The target was a bacterial protein of the YciI family, possibly a single domain of it. The site lay where a helical stretch runs beside a beta strand, and the binder was a 122-residue nanobody.

Target sequence: MFILISEYLKPVDEVDRFYAQHAAFLAKHYGSGRVLGSGRRNPPSGGIILAKGESRREIEEIFREDPFVMNDCARYSIFEFNPNPPPRRQPQLDDWLNAPVSGDEGGQSKGANDGDR

Starting nanobody: QVQLQESGGGLVQAGGSLRLSCAASGTSVSDNTMGWYRQAPGKEREFVATIFVGGSTDYADSVKGRFTISRDNAKNTVYLQMNSLKPEDTAVYYCAVLELLREGVLQLKRYWGQGTQVTVSS

Predicted starting complex, target first:
Amino acid sequence: MFILISEYLKPVDEVDRFYAQHAAFLAKHYGSGRVLGSGRRNPPSGGIILAKGESRREIEEIFREDPFVMNDCARYSIFEFNPNPPPRRQPQLDDWLNAPVSGDEGGQSKGANDGDR
Amino acid sequence: QVQLQESGGGLVQAGGSLRLSCAASGTSVSDNTMGWYRQAPGKEREFVATIFVGGSTDYADSVKGRFTISRDNAKNTVYLQMNSLKPEDTAVYYCAVLELLREGVLQLKRYWGQGTQVTVSS
């Protein structure tokens, strides 16, 4: 399980210019089951994202697509941790952890380009 | 040393097509996010298209359905196919690579090419 902690690199009003695109990016990963939760930090110096994945590299490759990263609005520190076994975690966390990520076909064909001439 | 060399710009009539190329050296187009940007006189540089490491793409609303970004990993080259060109597409077009700034922190650094002029006459 991964925690992504972001720091804003620009004033909040400049970061918020990309909020709609960032929210759409997160909505995709909520829909697939990749992301469990997210929120802006308090005070609002960045955000936190809770995600599942098989490796740090996989999480980095996915979150390179975040509009906040693409537009130099934020940087992420990525922490992996192992949740304690039951009963020291909620059954709902197990349900989420054990569910496959839907639509992970995005990992297919890593060497191919989709450009058409 | 990252170097990006754009080519394929020129003068074209409205409704025409151009294909831009961006040859990269000192970096890998397959391992990094690649993008196209443009700057018209007196305006800020604006986003046009991105191709991500995994092969997914994104476009500015003003070019969706008309422009296509692609790459050829063997040639270490990125392309922008521009169709149905309009006078408002007139700009200097820049290739960019977005590299990981350092290991352990997800932050990208953008490196720019020198640009290629595209002029669309009415």
């Amino acid at each position: 399980m991964f925690i992504l902690i972001s720091e804003y690199l620009k004033p909040v009003d400049e970061v918020d210019r990309f909020y709609a695109q960032h929210a759409a990016f997160l909505a995709k990963h909520y829909g697939s089951g990749r992301v469990l939760g997210s929120g802006r930090r308090n005070p609002p110096s960045g955000g936190i994202i809770l995600a599942k994945g098989e490796s740090r590299r996989e999480i980095e490759e996915i979150f390179r697509e975040d509009p906040f990263v693409m537009n130099d609005c934020a940087r992420y520190s990525i922490f992996e941790f192992n949740p304690n076994p039951p009963p020291r975690r909620q059954p709902q966390l197990d349900d989420w952890l054990n569910a496959p990520v839907s639509g992970d076909e995005g990992g297919q064909s890593k060497g191919a380009n989709d450009g058409d001439r | 040393q990252v170097q990006l060399q754009e080519s394929g710009g020129g003068l074209v009539q409205a409704g025409g097509s151009l294909r831009l190329s961006c040859a990269a050296s000192g970096t890998s187009v397959s391992d990094n996010t690649m993008g196209w940007y443009r700057q018209a006189p007196g305006k800020e540089r604006e986003f046009v298209a991105t191709i991500f490491v995994g092969g997914s793409t994104d476009y500015a609303d003003s070019v969706k359905g008309r422009f296509t970004i692609s790459r050829d990993n063997a040639k270490n080259t990125v392309y922008l196919q521009m169709n149905s060109l309009k006078p408002e597409d007139t700009a200097v077009y820049y290739c960019a690579v977005l590299e990981l700034l350092r290991e352990g922190v997800l932050q990208l650094k953008r490196y720019w090419g020198q640009g290629t002029q595209v002029t669309v006459s009415s």

All structures and binding effects here were predicted by a model, and none is an experimental finding. Numbering runs sequentially along each chain rather than by an antibody scheme, and residues belong to the nanobody unless marked as the target's.

At the start, CDR3 lay along target R64, V69, R75 and Y76, while all three CDRs reached target M70. Each mutant was compared with the parent sequence, the best design up to that point.

## Mutant 1: G54Y+L98E

G54 in CDR2 had no steady contact, while L98 in CDR3 rested on target M70. Predicted affinity fell sharply, and no reliable pose emerged. Glutamate may have been a poor neighbour for the nonpolar methionine, though the bulky tyrosine could also have interfered.

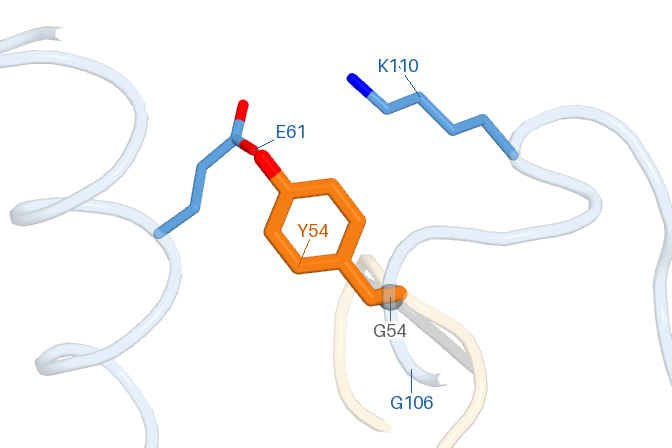
G54Y overlaid on the parent's pose near target E61, G106 and K110, with the old side chain gray, the new one orange and target residues blue. Throughout, dashed lines are the polar contacts of just the one model drawn; the discussion ignores those that don't recur across predictions.

## Mutant 2: G55F+L100I+R110G

G55 in CDR2 had no steady partner. In CDR3, L100 grazed target R64, and R110 hydrogen-bonded to the backbone of target M70. The mutant ranked far lower and could not be placed with confidence. Glycine has no side chain to make R110's bond, one plausible cost among three swaps.

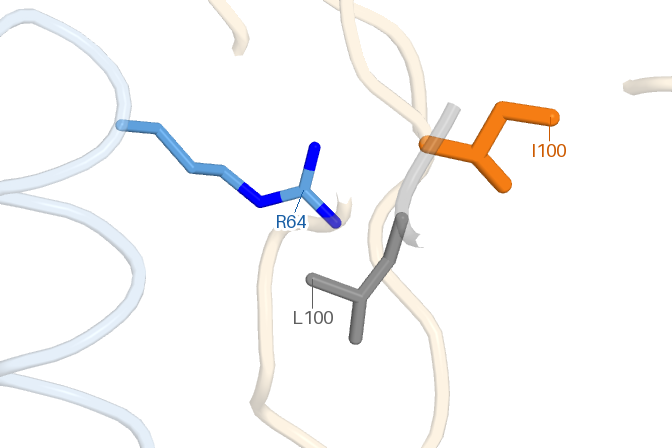
L100I overlaid on the parent's pose beside target R64.

## Mutant 3: D31Q+V105L+R110D

D31 in CDR1 brushed target R64, V105 in CDR3 leaned on target R75, and R110 bonded to target M70. This combination was predicted to bind much more weakly, with an uncertain pose. Aspartate reversed the charge at 110 and cannot donate a hydrogen bond, which may have contributed.

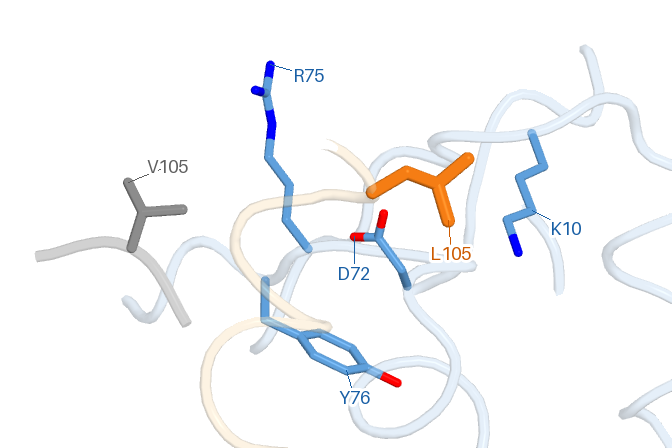
V105L overlaid on the parent's pose near target K10, D72, R75 and Y76.

## Mutant 4: G54S+L108W

G54 had no lasting contact, whereas L108 in CDR3 sat against target R64 and V69. The swaps were predicted to diminish binding greatly, and the pose was unresolved. Tryptophan may have been too large here, or the loop may have needed glycine's flexibility at 54.

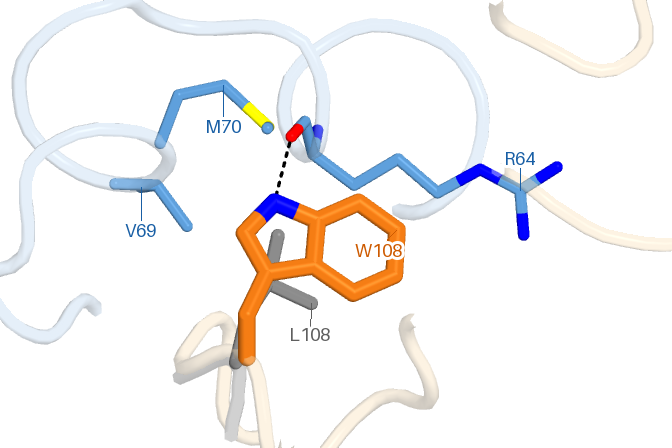
L108W with target R64, V69 and M70.

## Mutant 5: F52D+L100F+L108I

F52 in CDR2 covered target E65 and M70, L100 skimmed target R64, and L108 met target R64 and V69. Predicted affinity dropped steeply, leaving no dependable pose. Aspartate at 52 plausibly hurt by replacing a nonpolar ring with a negative charge near a glutamate.

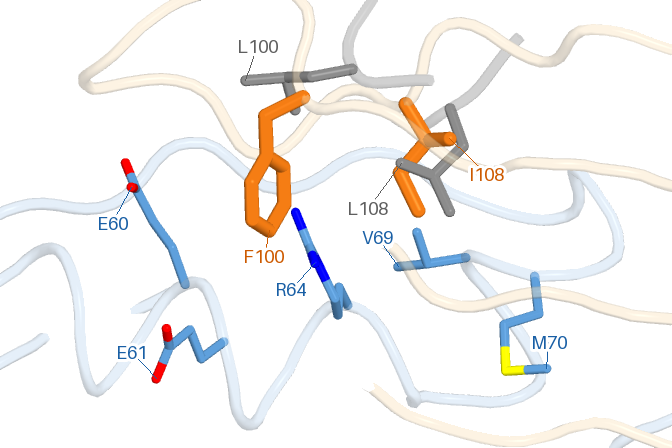
L108I and L100F with target E60, R64, V69 and M70.

## Mutant 6: L100F+L108I+R110T

L100 and L108 both lay by target R64, and R110 reached the backbone of target M70. The mutant ranked far below the parent sequence, without a credible pose. Since F52 was intact this time, the two shared swaps came under suspicion, although threonine's short reach at 110 offered another explanation.

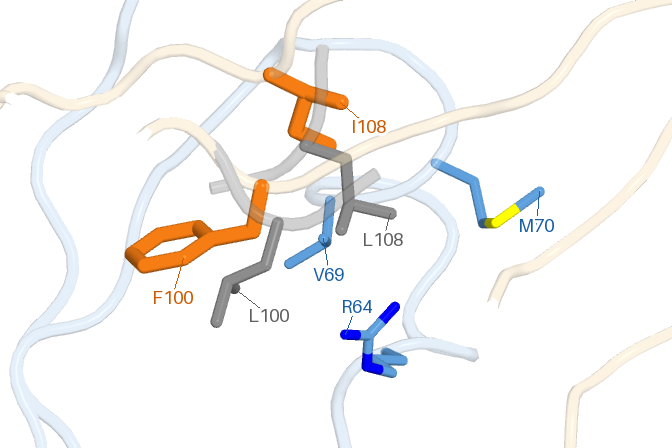
L108I and L100F overlaid on the parent's pose near target R64, V69 and M70.

## Mutant 7: F52Y+L98G+V105I

F52 and L98 both touched target M70, and V105 touched target R75. Much weaker binding was predicted, and the placement was uncertain. Two swaps were conservative, so removing the leucine side chain was the likeliest, though unproven, cause.

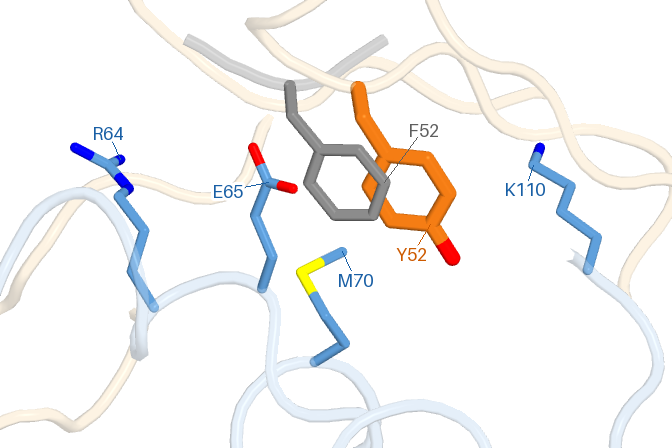
F52Y with target R64, E65, M70 and K110.

## Mutant 8: L98G+L100Q

L98 lay on target M70, and L100 only just reached target R64. Predicted affinity fell a long way, with no trustworthy pose. Every mutant lacking L98 had fared badly, suggesting that its nonpolar contact mattered, though it was never changed alone.

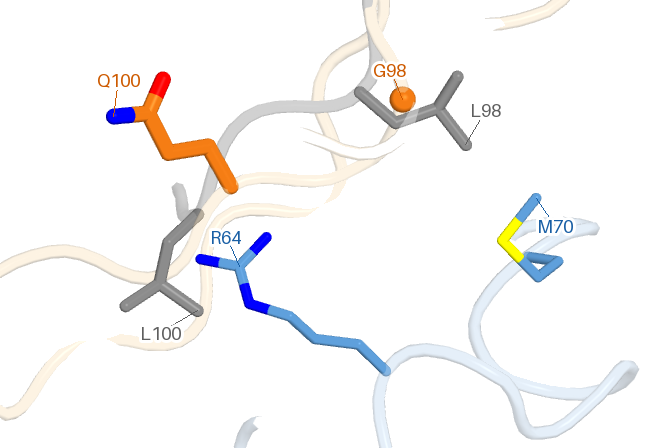
L98G and L100Q overlaid on the parent's pose near target R64 and M70.

## Mutant 9: T33M+R110K

T33 in CDR1 pressed against target M70, whose backbone accepted R110's hydrogen bond. The mutant ranked lower, and its pose was unreliable. Lysine kept the charge but may not have reproduced arginine's bonding geometry, or the longer methionine may have crowded the site.

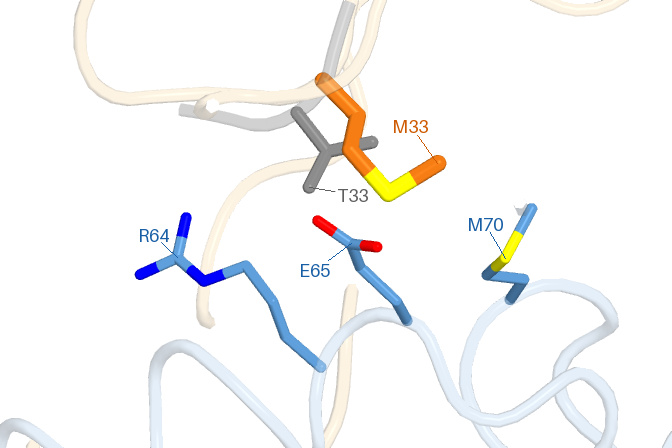
T33M with target R64, E65 and M70.

## Mutant 10: T33Q+S56N+L108W

T33 touched target M70, S56 in CDR2 hydrogen-bonded to target E65, and L108 rested on target R64 and V69. These swaps were predicted to diminish binding severely, and no clear pose formed. All three enlarged a contacting residue, so crowding was a possible cause.

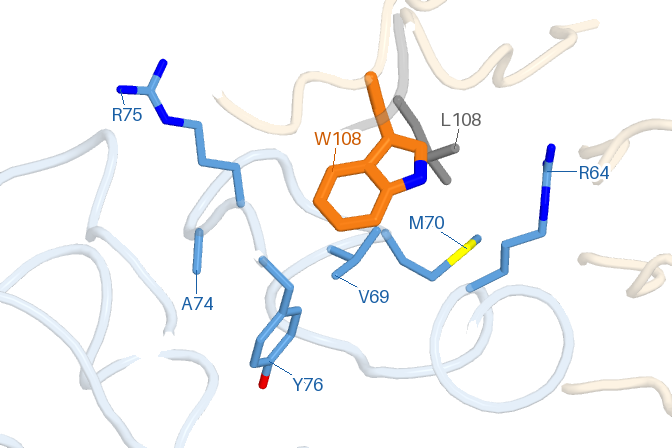
L108W overlaid on the parent's pose near target R64, V69, M70 and Y76.

## Mutant 11: N32W+S56K

N32 in CDR1 grazed target R64, and S56 bonded to target E65. Predicted affinity was about unchanged, so the parent sequence stayed. In a shifted pose, W32 lay on target R64 and R110 gained a salt bridge with target D72. However, K56 sat near the like charge of target K28, and T33 and L106 lost some packing. Gains and losses may have cancelled.

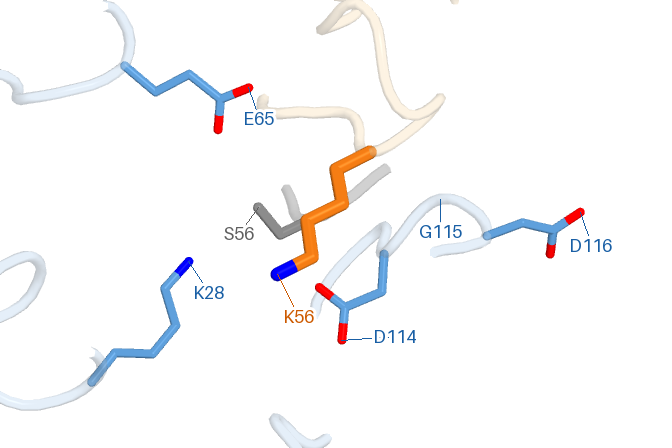
S56K with target K28, E65, D114 and D116.

## Mutant 12: D58T+L106I

D58 in CDR2 had no steady contact. L106 in CDR3 nestled among target F63, R64, V69 and Y76, with a backbone-to-backbone hydrogen bond to the tyrosine. The mutant was predicted to bind more tightly and became the parent sequence.

I106 kept those contacts and added target E60 and I78. L108 also reached target M70, and R110 formed a salt bridge with target D72. Isoleucine's branched shape probably suited this largely nonpolar pocket. T58 still had no steady partner, but losing a negative charge may have helped too.

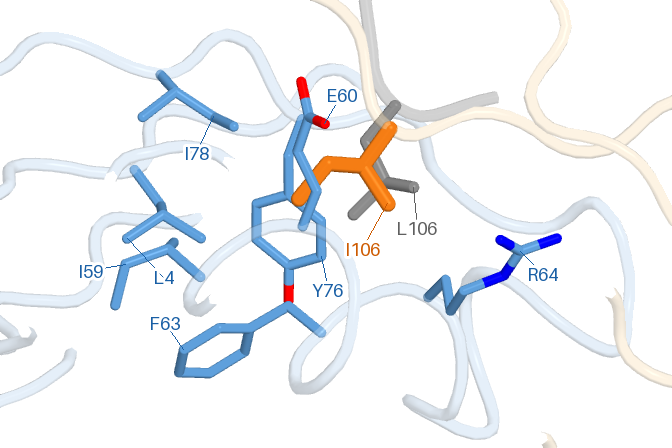
L106I with target E60, F63, R64, Y76 and I78.

## Mutant 13: F52W+V53F

In CDR2, F52 lay across target E65 and M70, while V53 brushed target E61. Predicted affinity fell, and the pose became uncertain. Two larger neighbouring side chains may have been more than this surface could accommodate.

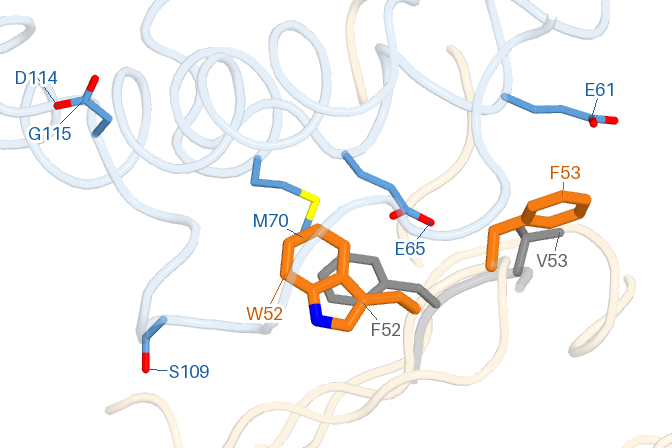
F52W and V53F with target E61, E65 and M70.

## Mutant 14: N32W+I106G+Q107Y

N32 now hydrogen-bonded to target R64, I106 filled its pocket, and Q107 in CDR3 lay against target L9 and R75. The mutant ranked far lower and had no convincing pose. N32W had been tolerated in mutant 11, so suspicion fell mainly on glycine emptying the pocket, with Q107Y a possible contributor.

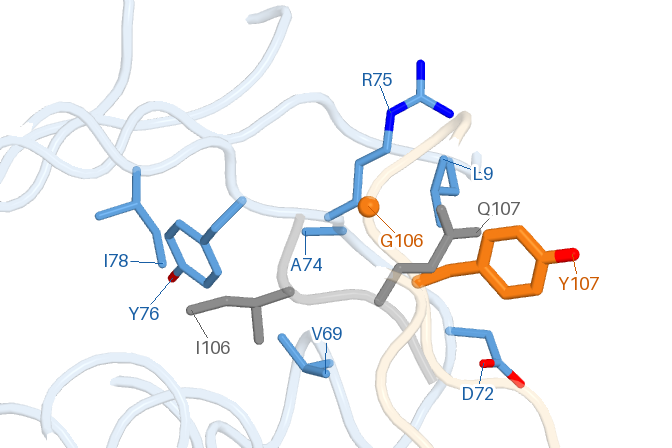
I106G and Q107Y overlaid on the parent's pose near target L9, V69, R75, Y76 and I78.

## Mutant 15: N32Q+L100Y+L108F

N32 bonded to target R64, L100 touched target E60 and R64, and L108 met target R64, V69 and M70. Predicted affinity rose greatly, and this mutant became the parent sequence.

Y100 lay on target E60 and hydrogen-bonded to target R64, while Q32 had no steady contact. F108 kept leucine's partners, probably covering them more fully with its flat ring. The pose shifted, letting framework Y37 bond to the backbone of target M70 and framework E44 form a salt bridge with target K10, albeit near the like-charged target E14. T33 lost target M70, and L98 lost a backbone bond to target R64. No single swap could be given the credit.

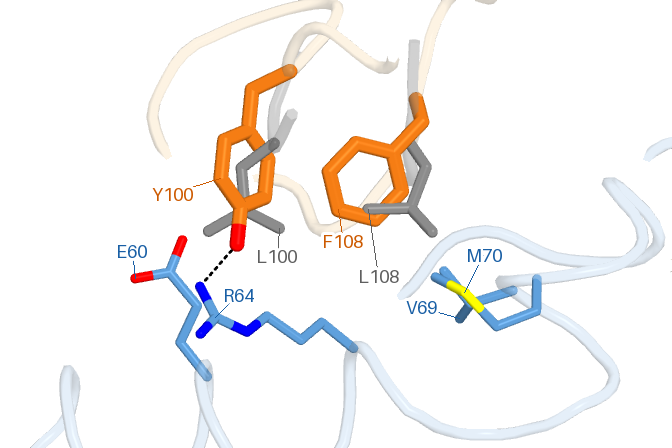
L108F and L100Y with target E60, R64, V69 and M70.

## Mutant 16: I106L+Q107R

I106 occupied the pocket reaching to target E60 and I78, and Q107 rested on target L9 and R75. The pair was predicted to bind far more weakly. R107 kept its partners and gained a salt bridge with target D72, but L106 lost target E60 and I78, while T50 and F52 in CDR2 slipped off target M70. The new bridge apparently could not repay the lost packing.

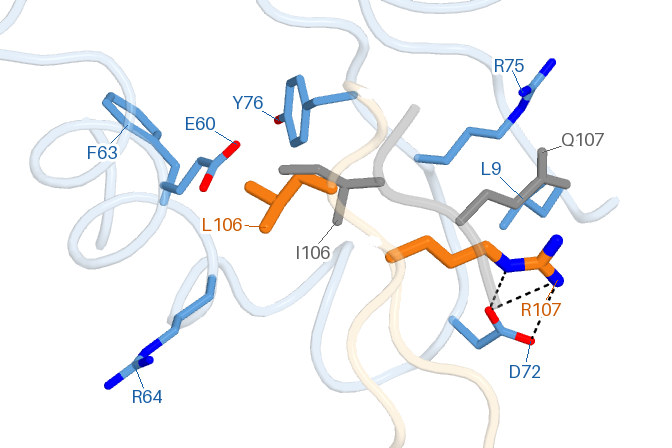
I106L and Q107R with target L9, E60, F63, D72, R75 and Y76.

## Mutant 17: T58D+R102K

By now T58 touched target E65 and M70, while R102 in CDR3 sat near the like charge of target R75. The swaps were predicted to diminish binding substantially. D58 lost the methionine and pressed its negative charge against target E65, and K102 had no steady contact. Repulsion at 58 was the likelier cause, consistent with mutant 12.

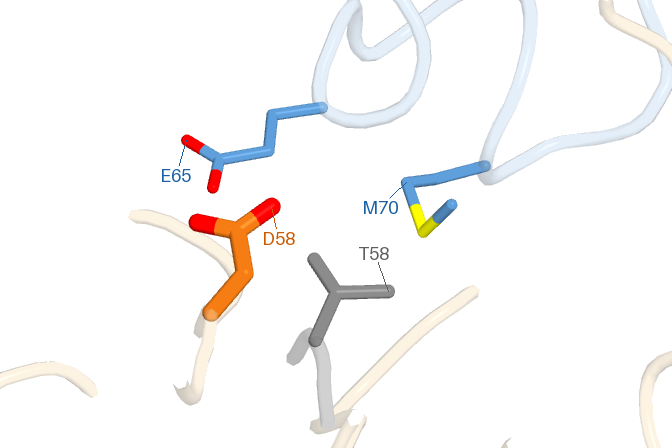
T58D with target E65 and M70.

## Mutant 18: Q107E+F108L

Q107 lay on target L9 and R75, and F108 spanned target R64, V69 and M70. Predicted affinity fell heavily. E107 made a salt bridge with target R75 but lost target L9, and L108 held only target V69. Y100 traded its hydrogen bond and its contact with target E60 for packing on target R64, and T50 left target M70. New backbone bonds from G104 to target E60 and I78 did not appear to offset the reduced packing.

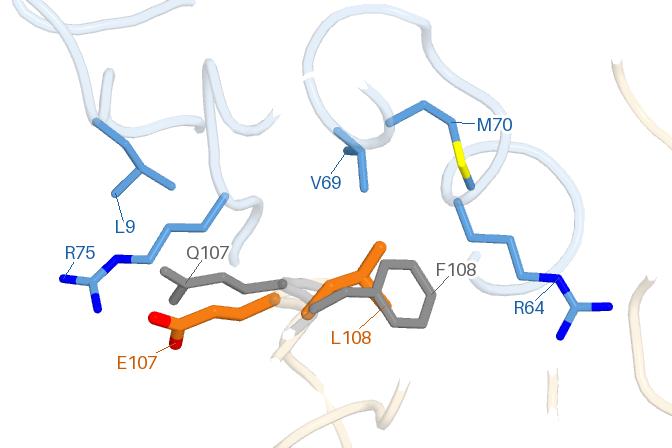
F108L and Q107E with target L9, R64, V69, M70 and R75.

## Mutant 19: T50Q+T58N

Both CDR2 threonines touched target M70, and T58 also met target E65. The mutant ranked far lower, with no reliable pose. The more polar amides lack threonine's methyl group and may have fitted poorly against the methionine.

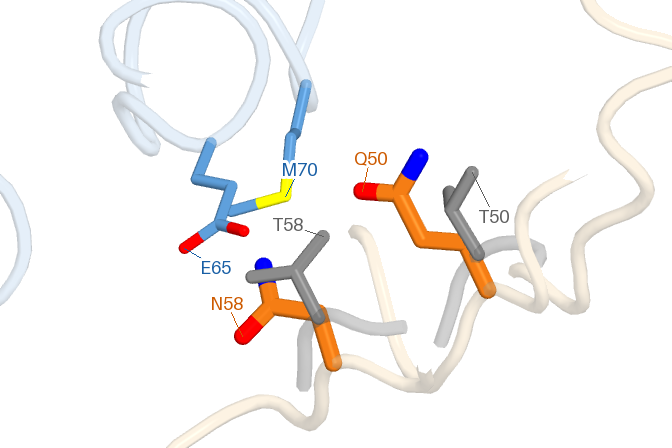
T58N and T50Q with target E65 and M70.

## The final design

Mutant 15 was the best overall. It carried N32Q+D58T+L100Y+I106's parent swap L106I together with L108F, ranked far higher than the start, and had a confidently predicted interface.

Final nanobody: QVQLQESGGGLVQAGGSLRLSCAASGTSVSDQTMGWYRQAPGKEREFVATIFVGGSTTYADSVKGRFTISRDNAKNTVYLQMNSLKPEDTAVYYCAVLEYLREGVIQFKRYWGQGTQVTVSS

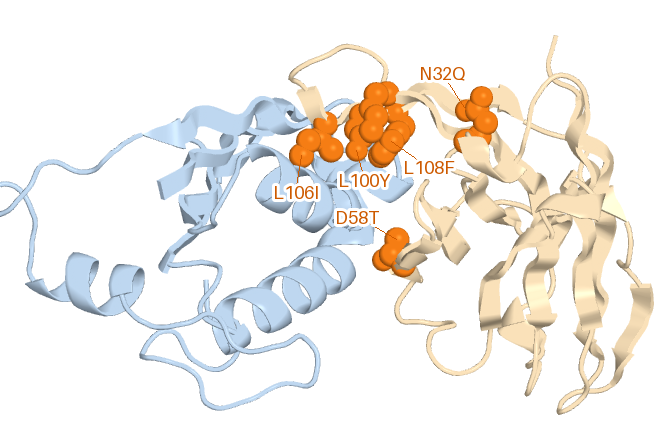
The final complex, with the target pale blue, the binder pale orange and side chains that differ from the start as orange spheres.

The predictions favored a CDR3 anchored by I106, a branched nonpolar residue in the pocket around target F63, Y76 and I78, with its backbone bonded to target Y76. Beside it they favored phenylalanine at 108 over target R64, V69 and M70, and neutral glutamine at 107 against target L9 and R75. Tyrosine at 100 offered both packing and a hydrogen bond, and arginine at 110 reached the backbone of target V69 and M70 and the charge of target D72.

Target M70 was the other hub, surrounded by aromatic F47 and F52 and compact T50 and T58, with Y37 bonding to its backbone. Because swaps always came in groups, individual preferences remained inferences. With that caution, the predictions argued against acidic residues near target E65, stripping the side chain from 98 or 106, replacing R110, tryptophan at 52 or 108, and giving up packing for a salt bridge at 107.